# Fitting a nanobody to an arginine-rich face of a Gp16 family protein

A surface crowded with arginines poses a mixed chemical problem: their charged tips suit carboxylates and hydrogen-bond acceptors, while their long stems can lie against nonpolar groups. This site, on a Gp16 family phage-associated protein from Pseudomonadota, combines such arginines with acidic and hydrophobic residues across helices and loops. The binder is a 116-residue nanobody, numbered sequentially along its chain. None of these binders was made or assayed; all structures and binding effects are computed.

Target sequence: MSALTKPIRSPEEVRADFERRGKTIRQFAREIGVSDRIVYEVLRGRFKGRRGQAHKAAVLLGLKDGVVEE

Starting nanobody: EVKLVESGGGLVQPGGSLRLSCAASGSTIRLLVMGWYRQTPGKQRDLVADIFDDGSTAYGDSVKGRFTISRDNTKNTVYLQMNSLKPEDTAVYYCYGVSDTARDYWGQGTQVTVSS

Predicted structure:
């Protein structure tokens, strides 16, 4: 894997980071301006990359490569 | 330590009803989500229903309108009312929960069998 490839994280890796850092789903959702349910649903793969909040959450969690525009 | 204890499984005739319960013990950890998955041999676990601590719910497509999930936050208990049961609902039903820090917990599973 080249050093220029941006790694996509698995849901399991992301969840382990929440526990390791002691950050809650609620804290993260509040920080990025989305609902708790959307963060949870993205983590378990229920949302299919819809635009808006689900896309924002997936990118900021590192589950998907993309751009979040204001 | 959180432990999930299921009850209420069993054998039922088509068209019948069952009510599953799952209690979380060792409740020093807040559970953001509680719910149920089910599994038949050789297949992956499928979402049946889940419910957040605020009461919002989600259901698998095959059970919408027939199953109802509810939750008692004071008892850390989730319930699944299963009506109009069909042979294809036969499966092991697993309680699951997810903590505020995204850690998941699974019960041991309870068998539901709908005889045809």
């Amino acid at each position: 894997m080249s050093a220029l490839t941006k790694p996509i994280r698995s849901p399991e890796e992301v969840r382990a980071d929440f526990e390791r850092r002691g950050k809650t789903i609620r804290q993260f959702a509040r920080e990025i301006g989305v609902s708790d349910r959307i963060v949870y649903e993205v983590l378990r793969g229920r949302f299919k990359g819809r635009r808006g909040q689900a896309h924002k959450a997936a990118v900021l969690l590192g589950l998907k490569d993309g751009v979040v525009e204001e | 330590e959180v432990k999930l204890v299921e009850s209420g499984g069993g054998l039922v005739q088509p068209g019948g009803s069952l009510r599953l319960s799952c209690a979380a013990s060792g409740s020093t950890i807040r559970l953001l989500v509680m719910g149920w998955y089910r599994q038949t041999p050789g297949k992956q676990r499928d979402l049946v229903a889940d419910i957040f601590d605020d009461g919002s719910t989600a259901y698998g497509d095959s059970v919408k309108g027939r199953f109802t999930i509810s939750r008692d936050n004071t008892k850390n208990t989730v319930y699944l009312q299963m009506n109009s049961l069909k042979p294809e609902d036969t499966a092991v039903y697993y309680c699951y929960g997810v903590s505020d820090t995204a850690r998941d917990y699974w019960g041991q599973g309870t068998q539901v069998t709908v005889s045809s």

In the starting model, the binder's CDR2 faces target Arg37, CDR3 runs along the stretch from Arg15 to Ile25, and all three CDRs touch target Tyr40. Each step edits the baseline, meaning the best design so far, and is compared with it. Edited residues always belong to the binder.

## Step 1: Leu32Phe/Val33Met/Ser56Glu

Leu32Phe/Val33Met/Ser56Glu is predicted to be tolerated, with no clear gain, so the baseline stays. In CDR1, Phe32 gives up leucine's contact with target Ile25, while Met33 rests against target Tyr40 as valine does. In CDR2, Glu56 trades serine's hydrogen bonds to target Arg37 for a salt bridge. Binder Asp104 also reaches target Arg15. These gains and losses may simply cancel.

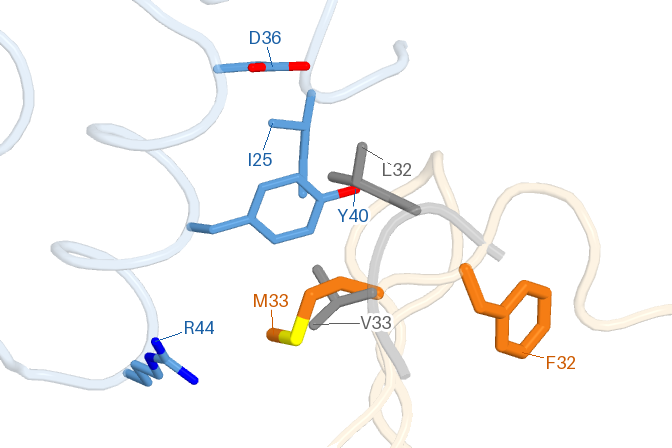
Val33Met and Leu32Phe near target Ile25, Asp36, Tyr40 and Arg44, with old side chains gray, new ones orange and target residues blue. Only one of the repeated predictions is pictured each time, with dashes for its possible hydrogen bonds; the text follows the consensus of the predictions, so the two can differ.

## Step 2: Val33Leu/Tyr59Gly/Arg103Phe

Val33Leu/Tyr59Gly/Arg103Phe is computed to be unfavorable and is dropped. The variant has no reliable docked position, leaving only the old contacts to reason from. Phenylalanine cannot replace the salt bridge from CDR3 Arg103 to target Glu19. Position 33 adjoins target Tyr40, and although Tyr59 makes no lasting target contact, glycine there could loosen CDR2. Any of the three might contribute.

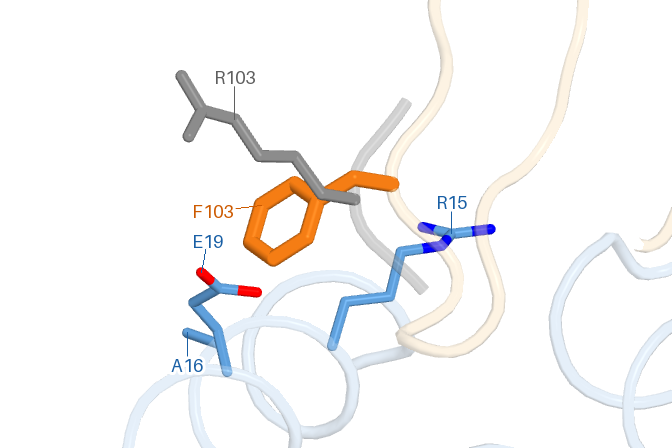
Arg103Phe beside target Arg15, Ala16 and Glu19.

## Step 3: Leu32Phe/Ala58Lys/Thr101Gln

With Leu32Phe/Ala58Lys/Thr101Gln, predicted affinity decreases and the baseline stands. The placement is too uncertain to read new contacts. In the baseline, Leu32 touches target Ile25, CDR3 Thr101 lies against target Gly22, and CDR2 Ala58 grazes target Arg37. Lysine near that arginine could be repulsive, though its effect is not separated from the others.

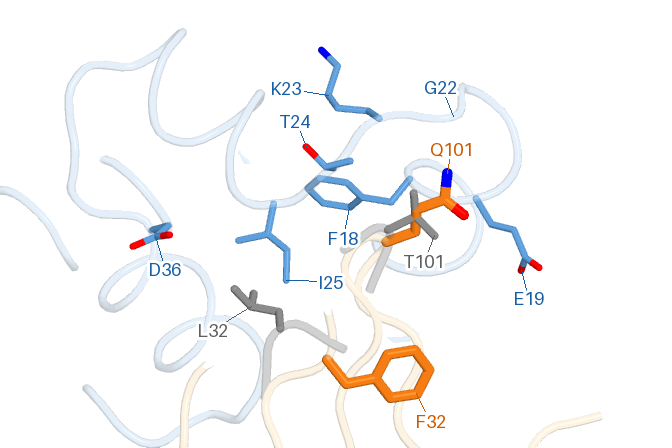
Thr101Gln and Leu32Phe with target Phe18, Glu19, Gly22 through Ile25, and Asp36.

## Step 4: Val33Ile/Phe52Glu

Val33Ile/Phe52Glu is predicted to impair binding and is set aside. No dependable complex emerges. Val33 to isoleucine is a modest change beside target Tyr40, whereas CDR2 Phe52 covers target Asp36, Arg37 and Tyr40. Glutamate there would remove a broad nonpolar surface and bring negative charge near Asp36, making it the likelier cause.

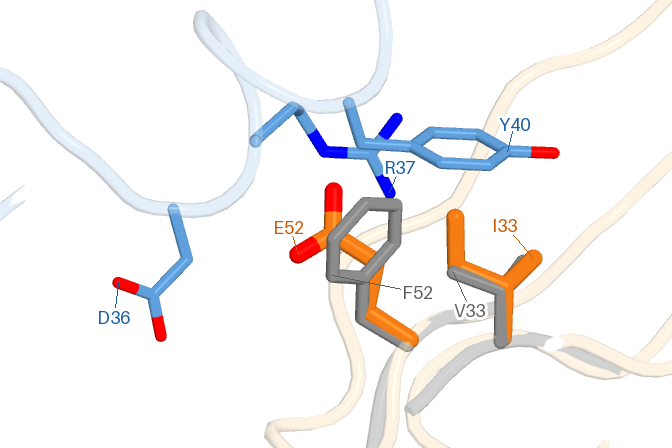
Phe52Glu and Val33Ile laid onto the earlier design's pose, near target Asp36, Arg37 and Tyr40.

## Step 5: Asp50Val

Asp50Val alone is predicted to be severely damaging and is rejected. CDR2 Asp50 forms a salt bridge with target Arg37, despite sitting close to the like charge of target Glu41. With valine, the model no longer settles on a convincing complex. The salt bridge appears to be worth much more than relief from that repulsion.

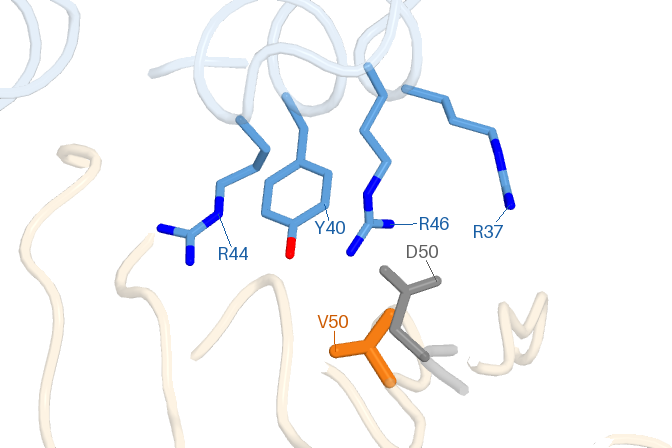
Asp50Val among target Arg37, Tyr40, Arg44 and Arg46.

## Step 6: Asp50Lys/Ser56Glu

The modelled interface deteriorates with Asp50Lys/Ser56Glu, and the baseline is kept. The docking is again uncertain. Lysine might in principle pair with target Glu41, but it replaces the acidic partner of target Arg37 with a like charge. Glu56, which bridges to Arg37 in step 1, evidently cannot make up the difference.

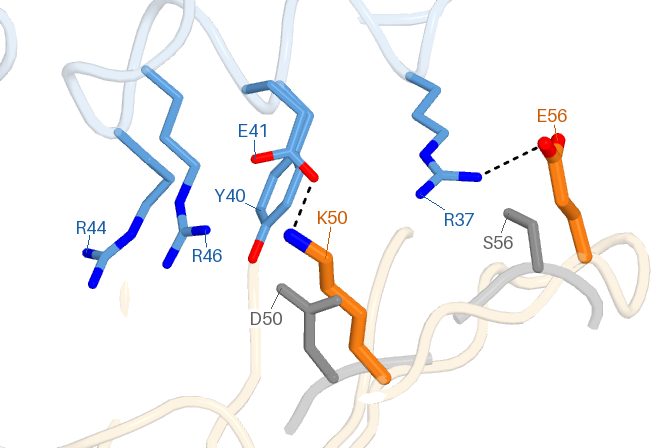
Asp50Lys and Ser56Glu with target Arg37, Tyr40, Glu41, Arg44 and Arg46.

## Step 7: Val98Met

Val98Met is predicted to improve binding and becomes the baseline. This CDR3 position touches target Tyr40 before and after, but methionine's longer, flexible chain may fit the surface around the ring better. Nearby, binder Thr101 gains a main-chain hydrogen bond with target Glu19, suggesting that the loop as a whole seats more closely.

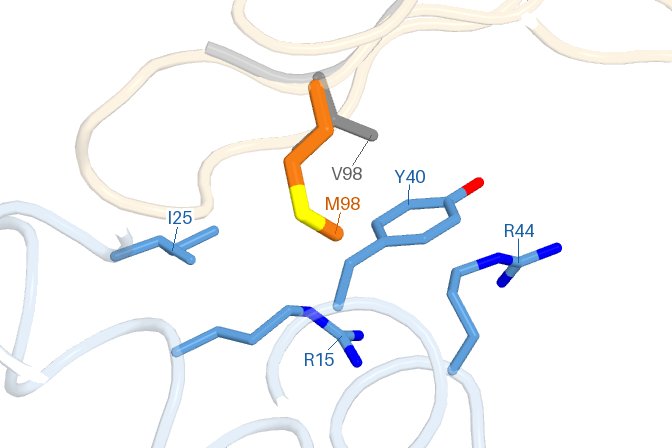
Val98Met with target Arg15, Ile25, Tyr40 and Arg44.

## Step 8: Phe52Trp/Ser99Thr

Predicted affinity increases with Phe52Trp/Ser99Thr, and both edits join Met98 in the baseline. Trp52 covers target Asp36, Arg37 and Tyr40, as phenylalanine does, with a larger ring system. CDR3 Thr99 brushes target Glu19 as well as Ile25, which serine already skims. Binder framework Tyr37 gains packing against target Arg44, while binder Ser56 loses its backbone hydrogen bond to target Arg37. Neither edit can be credited alone.

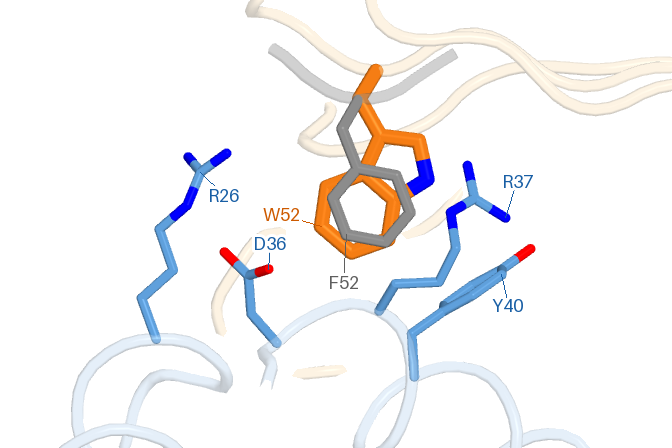
Phe52Trp with target Arg26, Asp36, Arg37 and Tyr40.

## Step 9: Asp100Thr

Asp100Thr leaves predicted affinity essentially unchanged and is not adopted. Both residues lie against target Thr24 and make a backbone hydrogen bond with target Ile25. Since that bond joins two main chains, this CDR3 position seems not to need its negative charge.

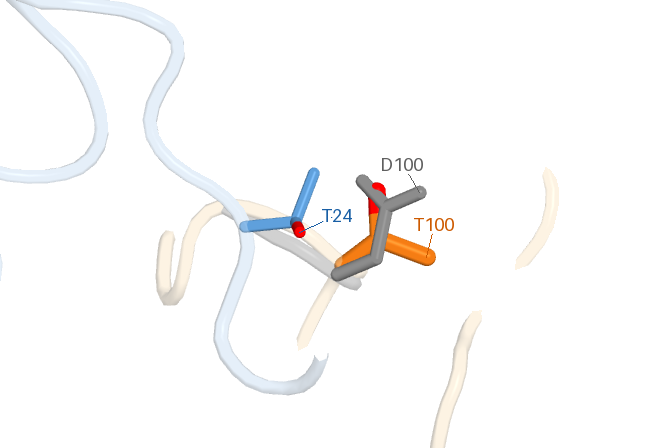
Asp100Thr beside target Thr24.

## Step 10: Met98Leu

Met98Leu is computed to be unfavorable, so methionine stays. In the current baseline, Met98 spans target Tyr40 and Arg44. Leucine keeps Tyr40 but touches Ile25 in place of Arg44. With both valine and leucine faring less well in the models, methionine's unbranched reach seems to matter more than hydrophobicity alone.

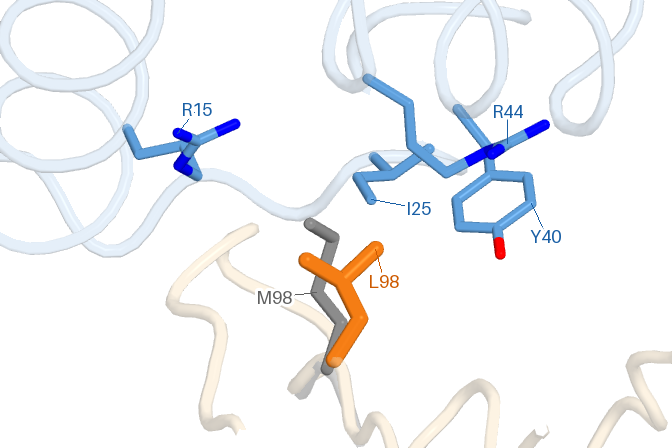
Met98Leu with target Arg15, Ile25, Tyr40 and Arg44.

## Step 11: Trp52Arg/Asp54Trp/Tyr96Gln

The modelled interface deteriorates sharply with Trp52Arg/Asp54Trp/Tyr96Gln, and all three are discarded. Arg52 keeps contact with target Tyr40 and forms a salt bridge with Asp36, but it loses the packing against Arg37 and approaches the positive Arg26. CDR2 position 54 only grazes Arg26 with either side chain. In CDR3, Gln96 offers a hydrogen bond to target Arg44 where tyrosine lies against both Tyr40 and Arg44. The new polar contacts apparently do not repay the lost aromatic packing and added repulsion.

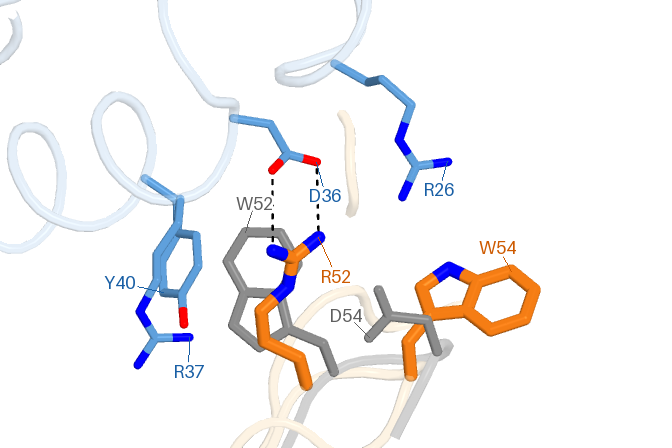
Trp52Arg and Asp54Trp near target Arg26, Asp36, Arg37 and Tyr40.

## Step 12: Asp50Ala/Tyr96Gln

Asp50Ala/Tyr96Gln is predicted to impair binding greatly and goes no further. Ala50 loses the salt bridge to target Arg37, and Gln96 replaces tyrosine's packing with a hydrogen bond to target Tyr40. Binder Tyr37 also lets go of target Arg44, and Trp52 of target Asp36. New links from binder Ser56 to Arg37 and Asp104 to Arg44 do not compensate. The result fits the importance of Asp50, but leaves the separate cost of Gln96 unknown.

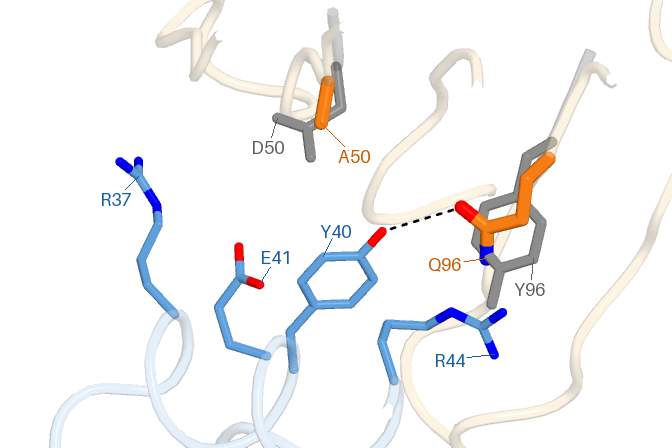
Tyr96Gln and Asp50Ala with target Arg37, Tyr40, Glu41 and Arg44.

## Step 13: Asp53Ser

Asp53Ser is computed to be about neutral, and the baseline retains aspartate. Serine gives up the salt bridge from CDR2 to target Arg26, and binder Asp100 loses contact with target Thr24. Unlike the pair made by Asp50, this one seems dispensable, perhaps because water can readily satisfy both charges.

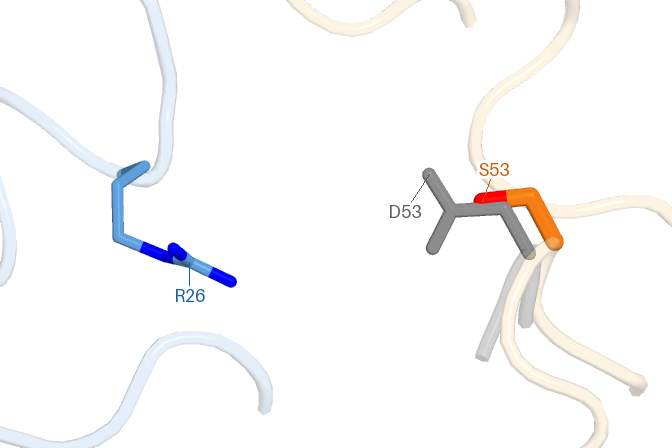
Asp53Ser beside target Arg26.

## Step 14: Asp104Gly

Predicted affinity decreases with Asp104Gly, which is not kept. By now, CDR3 Asp104 forms a salt bridge with target Arg15. Glycine makes no lasting contact, and binder Met98 slips away from target Arg44. Both the missing charge and a more flexible loop could account for the loss.

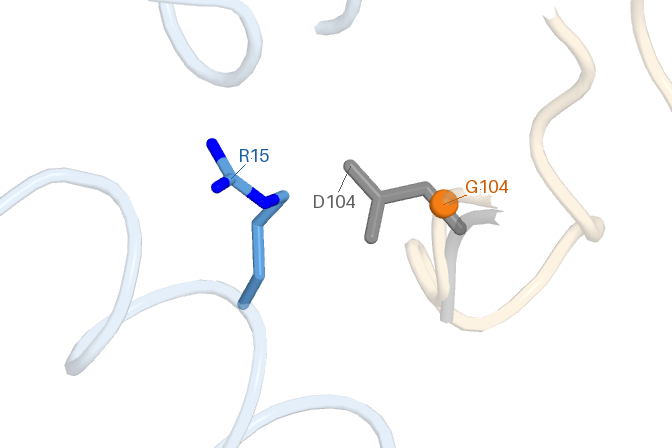
Asp104Gly beside target Arg15.

## Step 15: Thr28Ser/Trp52Leu/Thr101Val

Thr28Ser/Trp52Leu/Thr101Val is predicted to be advantageous, and all three enter the baseline. CDR1 position 28 stays clear of the target. Leu52 touches the same Asp36, Arg37 and Tyr40 as tryptophan, so an aromatic ring seems unnecessary there. Val101 loses threonine's side-chain hydrogen bond to target Glu19 and its contact with Lys23, but keeps the main-chain bond and nestles against Glu19, Gly22 and Thr24.

Elsewhere, binder Asp50 gains packing and a hydrogen bond with target Tyr40, binder Tyr37 loses packing against Arg44, and binder Asp53 nears the like charge of Asp36. These mixed changes do not single out a responsible edit.

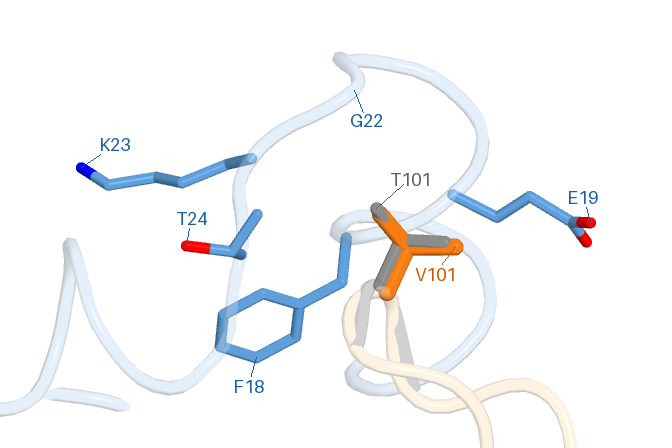
Thr101Val with target Phe18, Glu19, Gly22, Lys23 and Thr24.

## Step 16: Val33Tyr

The modelled interface improves with Val33Tyr, which is carried forward. Valine touches only target Tyr40, whereas tyrosine extends to Arg44, whose stem and flat guanidinium group suit an aromatic neighbor. Binder Tyr37 regains its packing against Arg44, and Met98 adds target Arg15 and Leu43. This broader cluster seems to outweigh the loss of the Leu32 contact with target Ile25 and the Asp50 contacts with Tyr40.

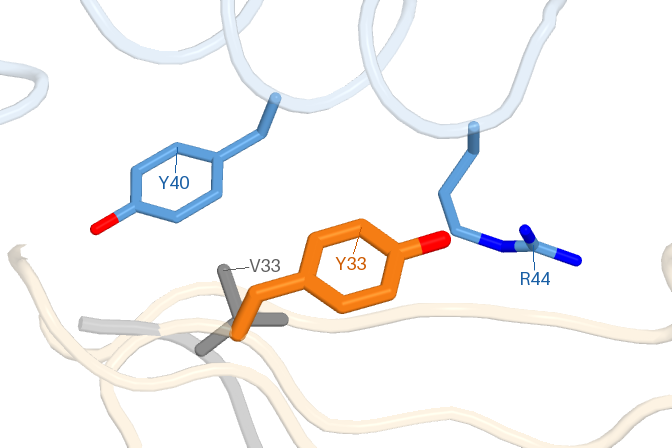
Val33Tyr against target Tyr40 and Arg44.

## Step 17: Ala102Asp

Ala102Asp is computed to be strongly unfavorable, and alanine remains. The methyl group of this CDR3 residue tucks among target Arg15, Phe18 and Ile25. With aspartate, no trustworthy binding arrangement is found. A larger, charged group probably crowds this mostly nonpolar recess and must shed its water, a cost that nearby Arg15 does not appear to offset.

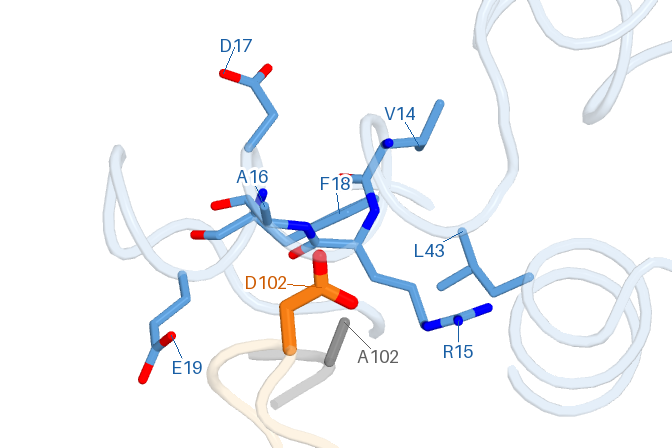
Ala102Asp laid onto the earlier design's pose, near target Val14 through Glu19 and Leu43.

## Step 18: Asp100Trp

Asp100Trp is predicted to impair binding and is left out. The backbone hydrogen bond to target Ile25 survives, and tryptophan adds no lasting contact, so the contacts do not explain the decline. Since threonine is tolerated here in the model, bulk is one possible cause.

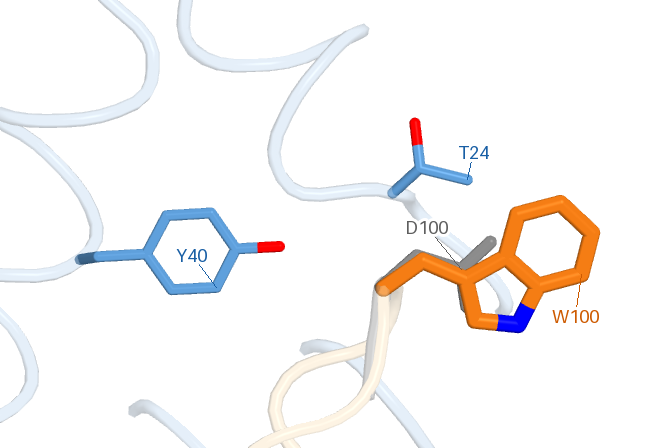
Asp100Trp with target Thr24 and Tyr40.

## The final design and what the target wants

The best design comes from step 16 and carries Thr28Ser/Val33Tyr/Phe52Leu/Val98Met/Ser99Thr/Thr101Val. It is predicted to bind far better than the starting nanobody, and its interface is modelled with confidence.

Final nanobody: EVKLVESGGGLVQPGGSLRLSCAASGSSIRLLYMGWYRQTPGKQRDLVADILDDGSTAYGDSVKGRFTISRDNTKNTVYLQMNSLKPEDTAVYYCYGMTDVARDYWGQGTQVTVSS

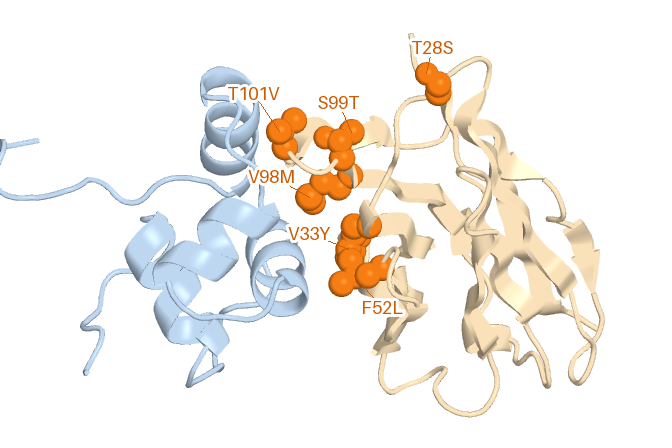
The final complex, with the target pale blue, the binder pale orange and side chains that differ from the start as orange spheres.

The predictions favor aromatic and flexible nonpolar side chains around target Tyr40 and Arg44. Binder Tyr33 and Met98 touch both, and each has support from a single edit. Tyr96 and framework Tyr37 and Trp106 further enclose Arg44. At binder position 52, phenylalanine, tryptophan and leucine all serve against target Arg37 and Tyr40, whereas both variants with a charge there fare worse, albeit alongside other edits.

Among the charges, the models most clearly favor keeping binder Asp50, which finally pairs with target Arg37 and Arg46, and Asp104, which pairs with Arg15. Arg103 complements target Glu19, though it is never edited alone, and the Asp53 bridge appears optional.

Along target Arg15 to Ile25, the predictions favor a compact CDR3 held by main-chain hydrogen bonds: aspartate or threonine at 100, a small branched residue such as valine at 101, and alanine at 102. They argue against removing the acid at 50 or 104, swapping Met98 for a branched side chain, putting tryptophan at 100, or burying a carboxylate at 102.